A protein surface that mixes flexible polar side chains with exposed hydrocarbon sets a binder two tasks: cover the greasy parts, and replace the hydrogen bonds to water that are lost in doing so. The site here, on methylthioribulose-1-phosphate dehydratase from Haliscomenobacter, is such a mixture, with glutamines, charged residues and aromatic rings spread over strands and helices.

Target sequence: MDPRTEATEVIHFLHQKGWAPATSSNYSFRKTGQSNFYVSQSGIDKGAFTEAHFLQVDERGNPVQDTRKPSAETLLHCAIYRLFPAVHCVLHTHTVLNTIVSQFYQQQSYIELKDYEILKGFSGIKTHKVSVKIPIFANTQDIAALSIELEEFVQNQDPELKAFLIAGHGMYTWGATIADAKRHVEVVEFLLECEYLKLKLKRLREVEKVEGS

Starting binder, a helical miniprotein of 71 residues: NLEELKDEYLEAMEELDEMKEDGASPEELRAQMDYVFEVFDEASAELERNGLSPFANLMRRQLERRRDRIR

The predicted pose of the binder on its target:
């Protein structure tokens, strides 16, 4: 399938899930052997997104022979492609769960996803007996500064980073293929819901102990 | 261990939040923030021993931003 068509279909899937509300979110893909990539245009309703709403940018995020405005967060896509040469698709989503969970865990700057079967949905993970720590960055409109912070984080850690969260904002993840990137979004969202529900169940159990005393 | 140090850090941060809601002065908030950094230094060292220095660095940067907002 043509990557532009495939990426557009993924965007519609994400919108159908409610994971790109209020013209939010941004997406990109890169063709094999190219340093330039295609990023979503700023301000497009994702339910009405078309192949024409991707525009080509160079590795520094500058439009290539195009006057349209790419996503305001294009520099984060540049950083991810620079950090991970095998990556061909970057997806950024806004969901209720990735927004509130990242805000809830902001003070510790990560969430740990441990011992879940669906962790095998991340490329390179073959067993549930793993721990994946997803970093949480502070929200900012200074995307250049955030991109530097991301690169510094990765340079000091295992290159197997799977995703990151931005507190009260959303999530970034990626893949070697568009299909891999889509699957990684589904893995993270599923597990964030699991973590949220575990907190709720734990709190409910605590309330019942107090009331039953 | 790391969980105990993390809990101590989060408790110190909760105290900072309560002080802010109760109208503590900037001087009082900076003093509590100094205590937060003392507790954090122990958690940070444990993260580093476990090969998690990037997380320790990220947490420190976020703490520094919070301290800088105390005015």
């Amino acid at each position: 399938m043509d990557p532009r068509t495939e990426a557009t279909e993924v965007i519609h899937f994400l919108h159908q899930k409610g994971w790109a509300p209020a013209t939010s979110s941004n997406y990109s893909f890169r063709k094999t052997g190219q340093s330039n990539f295609y990023v979503s245009q700023s301000g497009i309703d994702k339910g009405a997104f078309t192949e024409a709403h991707f525009l080509q940018v160079d590795e520094r995020g500058n439009p290539v022979q195009d006057t349209r405005k790419p996503s305001a967060e294009t520099l984060l896509h540049c950083a991810i492609y620079r950090l991970f040469p095998a990556v061909h698709c970057v997806l950024h989503t806004h969901t209720v769960l990735n927004t509130i969970v990242s805000q809830f865990y902001q003070q510790q700057s990560y969430i740990e996803l441990k011992d879940y079967e669906i962790l095998k949905g991340f490329s390179g993970i073959k067993t549930h007996k793993v721990s994946v720590k997803i970093p949480i960055f502070a929200n900012t409109q200074d995307i250049a500064a955030l991109s530097i912070e991301l690169e510094e984080f990765v340079q000091n850690q295992d290159p197997e980073l799977k995703a990151f969260l931005i507190a009260g904002h959303g999530m970034y993840t990626w893949g070697a293929t568009i299909a891999d990137a889509k699957r990684h979004v589904e893995v993270v969202e599923f597990l964030l819901e699991c973590e949220y529900l575990k907190l709720k169940l734990k709190r409910l159990r605590e309330v019942e102990k107090v009331e039953g005393s | 261990n790391l969980e105990e140090l993390k809990d101590e850090y989060l408790e110190a941060m909760e105290e900072l939040d309560e002080m802010k809601e109760d109208g503590a002065s900037p001087e009082e908030l900076r003093a509590q923030m100094d205590y937060v950094f003392e507790v954090f230094d122990e958690a940070s060292a444990e993260l580093e021993r476990n090969g998690l220095s990037p997380f320790a660095n990220l947490m420190r940067r976020q703490l520094e931003r919070r301290r800088d907002r105390i005015r």

All structures and binding outcomes below come from computation, not from measurement. Each candidate is made from, and compared with, the current lead, meaning the best design so far. Residues mentioned with numbers above 100 belong to the target, and all others to the binder.

Problem. Binder L10, in helix 1, only grazes target Q107 and Q108. Does L10V compromise recognition of the target?

Solution. Yes, predicted recognition is compromised, and leucine stays. Valine rests against Q107 and binder D17 gains a hydrogen bond there, but binder Y9 loses its bond to the Q107 backbone. A side chain branched close to the backbone may change how helix 1 sits.

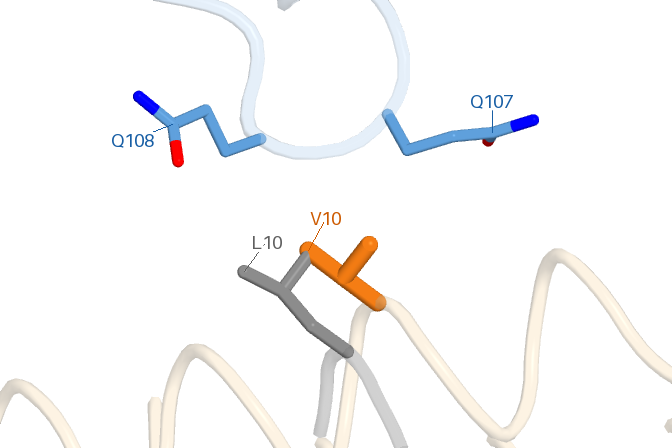
L10V beside target Q107 and Q108, with the old side chain in gray, the new one in orange and target residues in blue. In every panel, a dashed line is a polar contact in that particular model; the discussion ignores those that don't recur across predictions.

Problem. Binder M13, in helix 1, lies against target Q107. Rank M13A against the current lead: which binds more strongly?

Solution. The candidate is predicted to be stronger and becomes the current lead. Alanine still touches Q107, while binder Y9 adds packing and a hydrogen bond there. Binder K6 bonds to target Y110, although R61 loses its salt bridge to E149. The smaller residue probably gives Y9 room to settle around Q107.

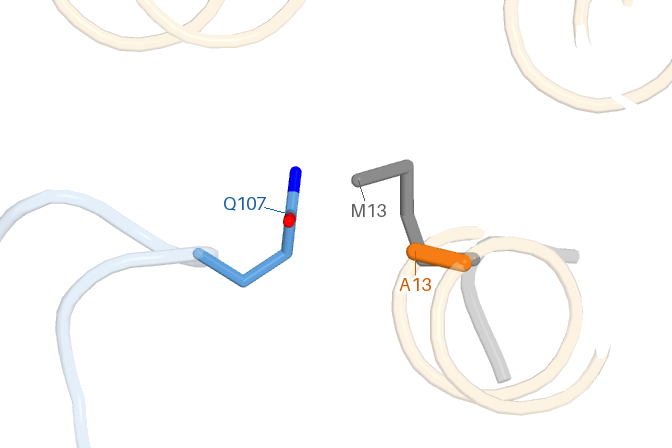
M13A beside target Q107.

Problem. Binder Q62, in helix 3, hydrogen-bonds to target S109 and the I136 backbone. Identify the impact of Q62R on binding strength.

Solution. Predicted binding strength falls sharply, so glutamine stays. Arginine bonds to Q106 and S109 and contacts Q107 and A138, but the binder shifts, losing a Y9 hydrogen bond and the A13 contact with Q107. The longer side chain seems to fit only by displacing the binder.

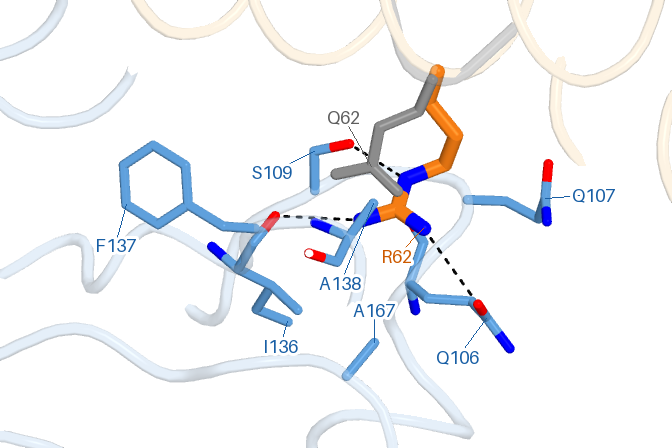
Q62R among target Q106, Q107, S109, I136 and A138.

Problem. In the current lead, binder L10 rests against target Q107 and Q108. If we swap in L10I, does the binder hold on any differently?

Solution. Yes, its modelled hold weakens, and the substitution is dropped. Isoleucine only brushes the two glutamines, and Y9 loses a hydrogen bond to Q107 while D17 gains one. Valine behaves similarly, which suggests that their shared branching at the beta carbon suits this position poorly.

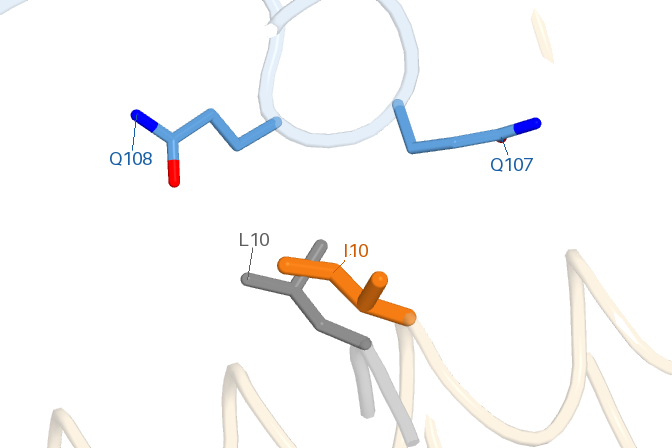
L10I beside target Q107 and Q108.

Problem. Binder M59, in helix 3, lies across target Q108 and S109. Does M59N compromise recognition?

Solution. Yes, predicted recognition suffers severely, and methionine stays. No reliable placement of the binder emerges, so new contacts cannot be assigned. Asparagine, being shorter, polar and less comfortable in a helix, plausibly cannot replace methionine's packing.

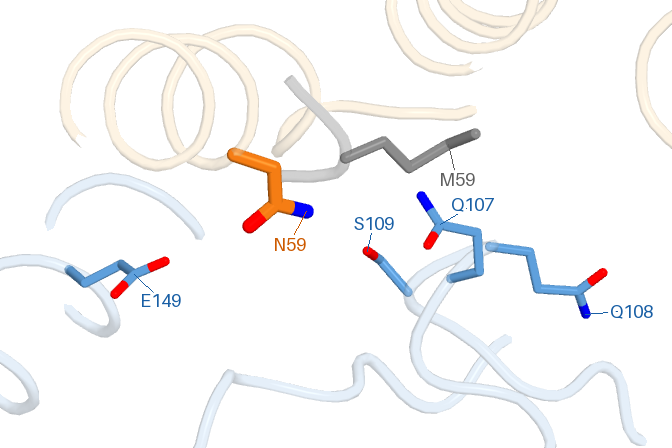
M59N overlaid on the current lead's pose, near target Q108 and S109.

Problem. Binder R65, in helix 3, forms a salt bridge with target E149. Which binds more strongly, R65Y or the current lead?

Solution. The current lead is predicted to bind more strongly and is retained. Tyrosine finds no lasting partner, and binder L52 loses contact with K133. Although binder R61 regains its bridge to E149, that apparently does not make up for removing a positive charge beside this glutamate.

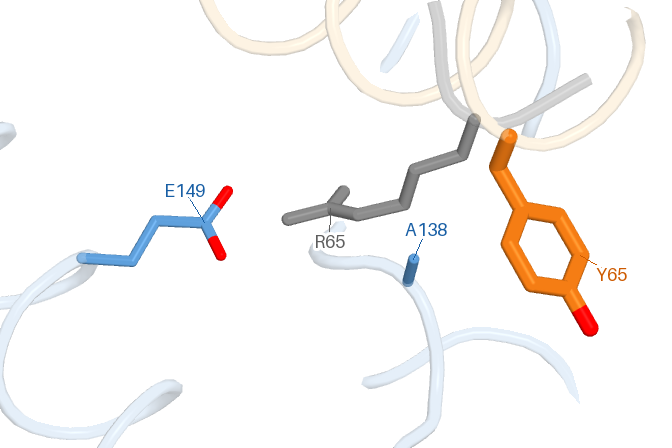
R65Y beside target A138 and E149.

Problem. Binder E21, in helix 1, has no persistent contact with the target. Identify the impact of E21A on binding strength.

Solution. Computed binding strength is essentially unaffected, and the substitution is not carried forward. Alanine makes no lasting contact either, so this position probably contributes little to the interface.

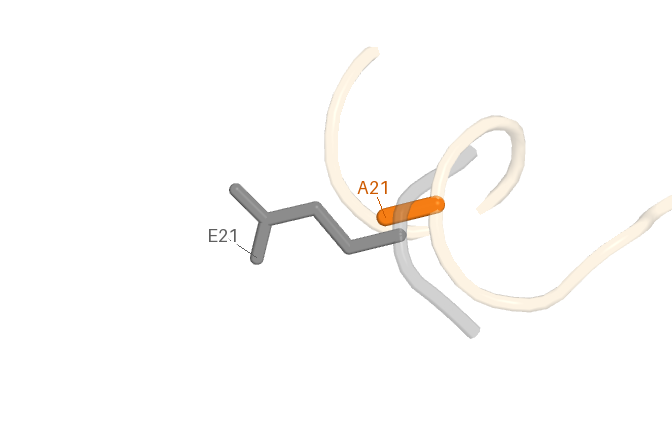
E21A, with no target residue near enough to be drawn.

Problem. Binder F55, in helix 3, nestles among target Y110, K133, P135 and F153. With F55Y swapped in, does the binder hold on any differently?

Solution. Not really; the predicted hold is about the same, and phenylalanine stays. Tyrosine keeps those contacts and adds hydrogen bonds to Q157 and the K133 backbone. The ring likely does the work, while the new bonds may only repay the cost of taking the hydroxyl out of water.

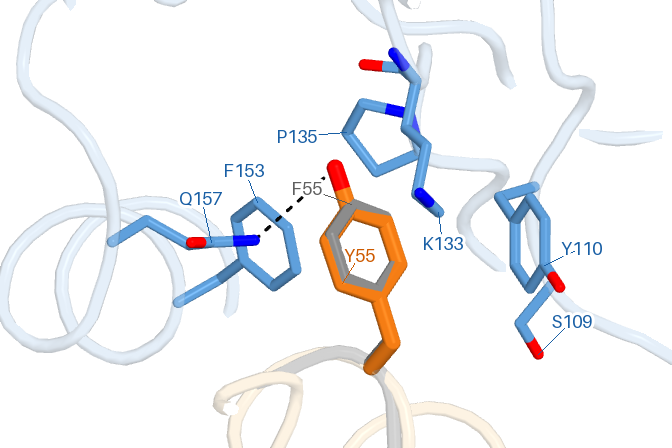
F55Y among target Y110, K133, P135, F153 and Q157.

Problem. Binder L58, in helix 3, presses against target S109, F137, E149 and F153. Does L58H compromise recognition?

Solution. Yes, modelled recognition is badly compromised, and leucine stays. Histidine keeps most of those neighbours and bonds to the I136 backbone. Other contacts rearrange: despite some gains, Q62 loses its bond to S109, Y9 a bond to Q107, and binder P54 its contact with F153. A polar ring is probably a poor match for a patch lined by phenylalanines.

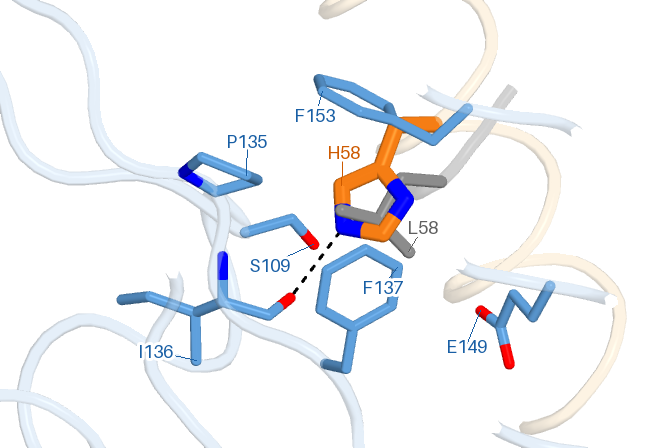
L58H among target S109, I136, F137, E149 and F153.

Problem. Binder Q62 still bonds to target S109 and the I136 backbone. Rank Q62T against the current lead: which binds more strongly?

Solution. The current lead does, by a wide predicted margin, and is kept. The candidate has no dependable bound arrangement. Threonine can form hydrogen bonds, but is probably too short to reach glutamine's partners.

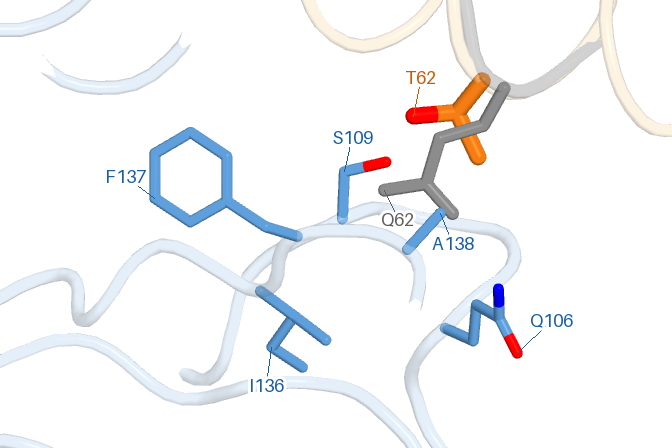
Q62T overlaid on the current lead's pose, near target Q106, S109 and I136.

Problem. Binder L52, at the start of helix 3, touches target K133. Identify the impact of L52M on binding strength.

Solution. Predicted binding strength increases, making M13A+L52M the current lead. Methionine keeps the K133 contact and also reaches Y110. Its longer, unbranched side chain likely bends to cover both the lysine's hydrocarbon stem and the aromatic ring.

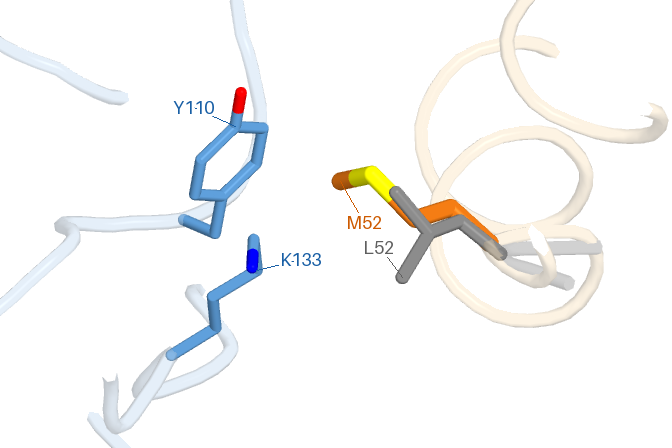
L52M beside target Y110 and K133.

Problem. Binder Q62 now bonds to target Q106 as well as S109 and the I136 backbone. If we swap in Q62Y, does the hold change?

Solution. Yes, the binder is predicted to lose much of its hold, so glutamine stays. The model cannot place this candidate with confidence. A rigid, bulky ring presumably cannot reproduce the amide's hydrogen bonds in the same space.

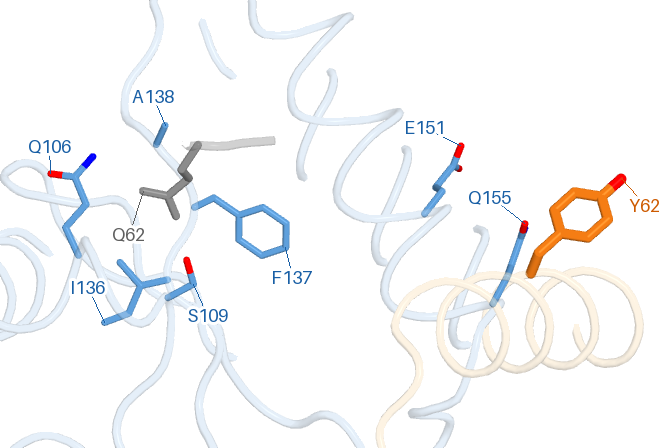
Q62Y overlaid on the current lead's pose, near target Q106, S109 and I136.

Problem. Binder Y9, in helix 1, leans on target Q107 and hydrogen-bonds to its side chain and backbone. Does Y9F compromise recognition?

Solution. Yes, predicted recognition declines, and tyrosine stays. Without the hydroxyl the hydrogen bonds vanish, and the ring hardly meets Q107. This hydroxyl appears to anchor its ring, whereas the ring at position 55 is well seated without one.

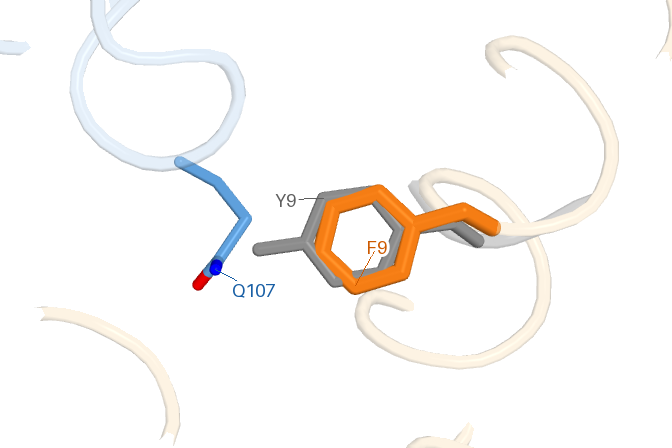
Y9F beside target Q107.

Problem. Binder G51, in the loop before helix 3, just skims target Q157. Which binds more strongly, G51Y or the current lead?

Solution. The current lead is expected to bind far more strongly, and glycine stays. With no trustworthy pose, contacts cannot explain the result. The loop may need glycine's unusual backbone angles, or may lack room for a ring.

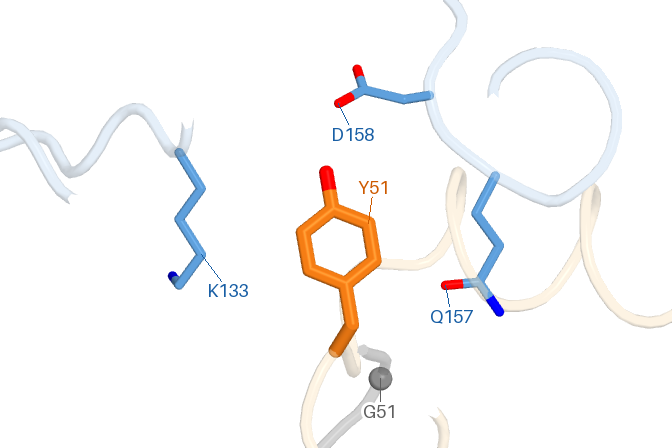
G51Y overlaid on the current lead's pose, near target K133, Q157 and D158.

Problem. Binder P54, early in helix 3, sits against target F153, N156 and Q157. Identify the impact of P54G on binding strength.

Solution. Computed binding strength increases, and M13A+L52M+P54G becomes the current lead. Proline's packing is gone, but the backbones of binder G51, S53 and G54 now hydrogen-bond to Q157, which F55 also touches. Removing the ring frees a backbone NH and probably lets Q157 approach the start of the helix.

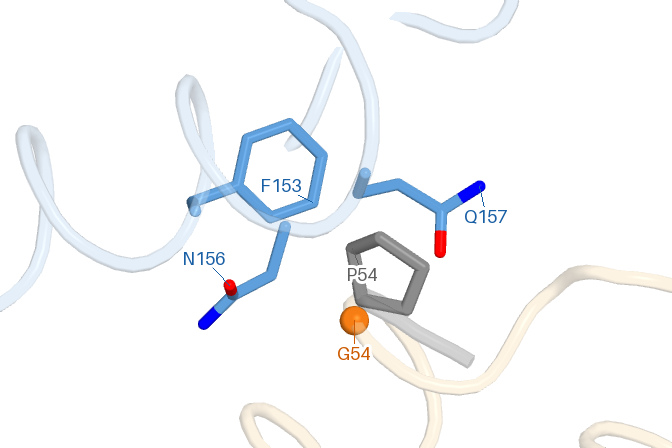
P54G beside target F153, N156 and Q157.

Problem. Binder M52 spans target Y110 and K133. If we swap in M52V, does the binder hold on any differently?

Solution. Yes, its predicted hold is far weaker, and methionine stays. Valine leaves both partners and touches Q157 instead, while Q62 gains contact with A138. Taken with the leucine comparison, this suggests that position 52 rewards reach, and that hydrophobicity alone is insufficient.

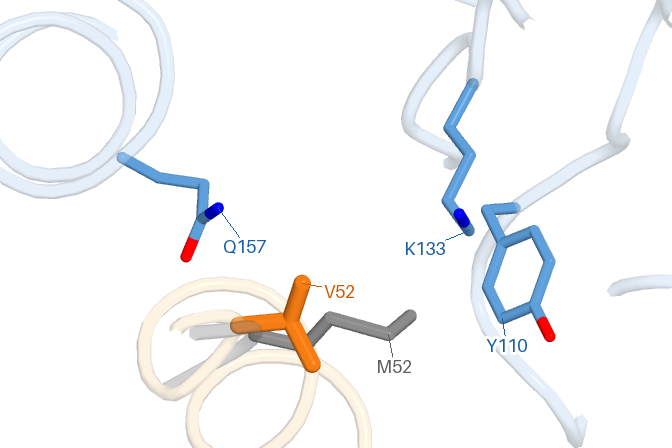
M52V among target Y110, K133 and Q157.

Problem. Binder M59 now rests on target Q108. Does M59P compromise recognition?

Solution. Yes, predicted recognition drops steeply, and the substitution is discarded. No convincing complex emerges. Proline within helix 3 likely distorts the backbone and, like asparagine, lacks methionine's long packing surface.

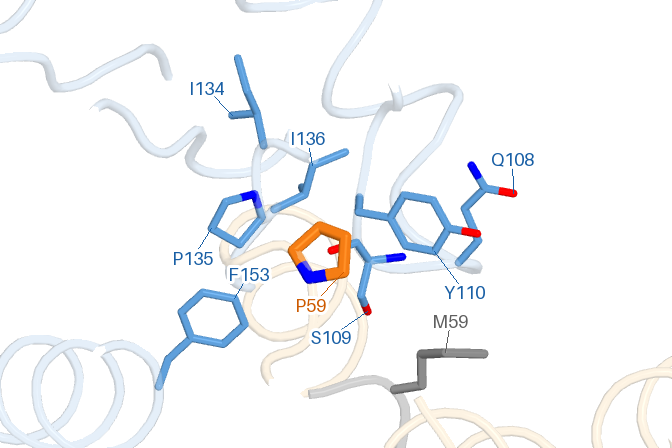
M59P overlaid on the current lead's pose, near target Q108, S109 and Y110.

Problem. In the current lead, binder Q62 both touches and hydrogen-bonds to target Q106. Rank Q62L against that design: which binds more strongly?

Solution. The current lead is predicted to be much stronger and is kept. The candidate's placement on the target is uncertain. Leucine is close to glutamine in size but its side chain cannot hydrogen-bond, so the position seems to need polarity as well as a suitable length.

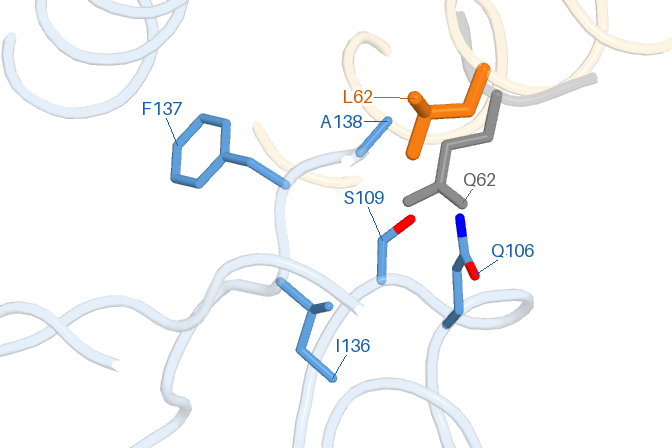
Q62L overlaid on the current lead's pose, near target Q106, S109 and I136.

The best design overall is M13A+L52M+P54G. It is predicted to bind far better than the starting binder, with a confidently modelled interface.

Final sequence: NLEELKDEYLEAAEELDEMKEDGASPEELRAQMDYVFEVFDEASAELERNGMSGFANLMRRQLERRRDRIR

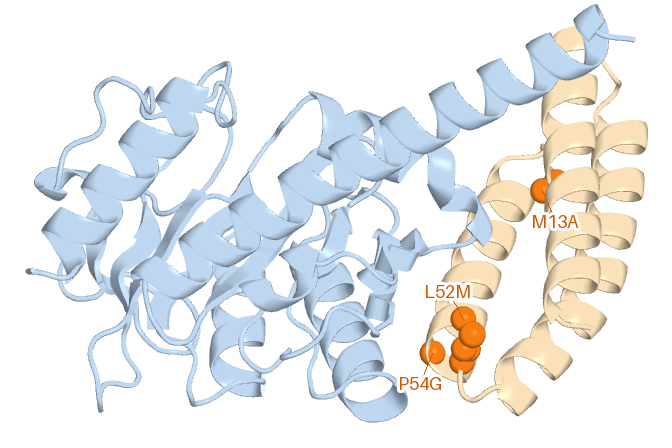
The final complex, with the target in pale blue, the binder in pale orange and the substitutions M13A+L52M+P54G as orange spheres.

The predictions favor a binder whose helix 3 covers the target's hydrophobic patch. That means an aromatic ring at 55, phenylalanine or tyrosine, against Y110, P135 and F153, and leucine at 58 against F137 and F153. Methionine supplies reach at 52, toward Y110 and K133, and at 59, toward Q108. On the polar side, the predictions favor glutamine at 62 near Q106 and arginine at 65 facing E149. Binder R61 bridges to E149 and E152, R66 bonds to Q107 and K6 to Y110, though no candidate tests these positions.

Around target Q107, the favored helix 1 offers a tyrosine hydroxyl at 9, leucine at 10 and a small side chain at 13. Near target Q157, glycines at 51 and 54 leave the binder's backbone available for hydrogen bonding. The predictions argue against beta-branched residues at 10 and 52, bulk at 51, a polar ring at 58, poor helix formers at 59, loss of the charge at 65, and every replacement tried for glutamine at 62.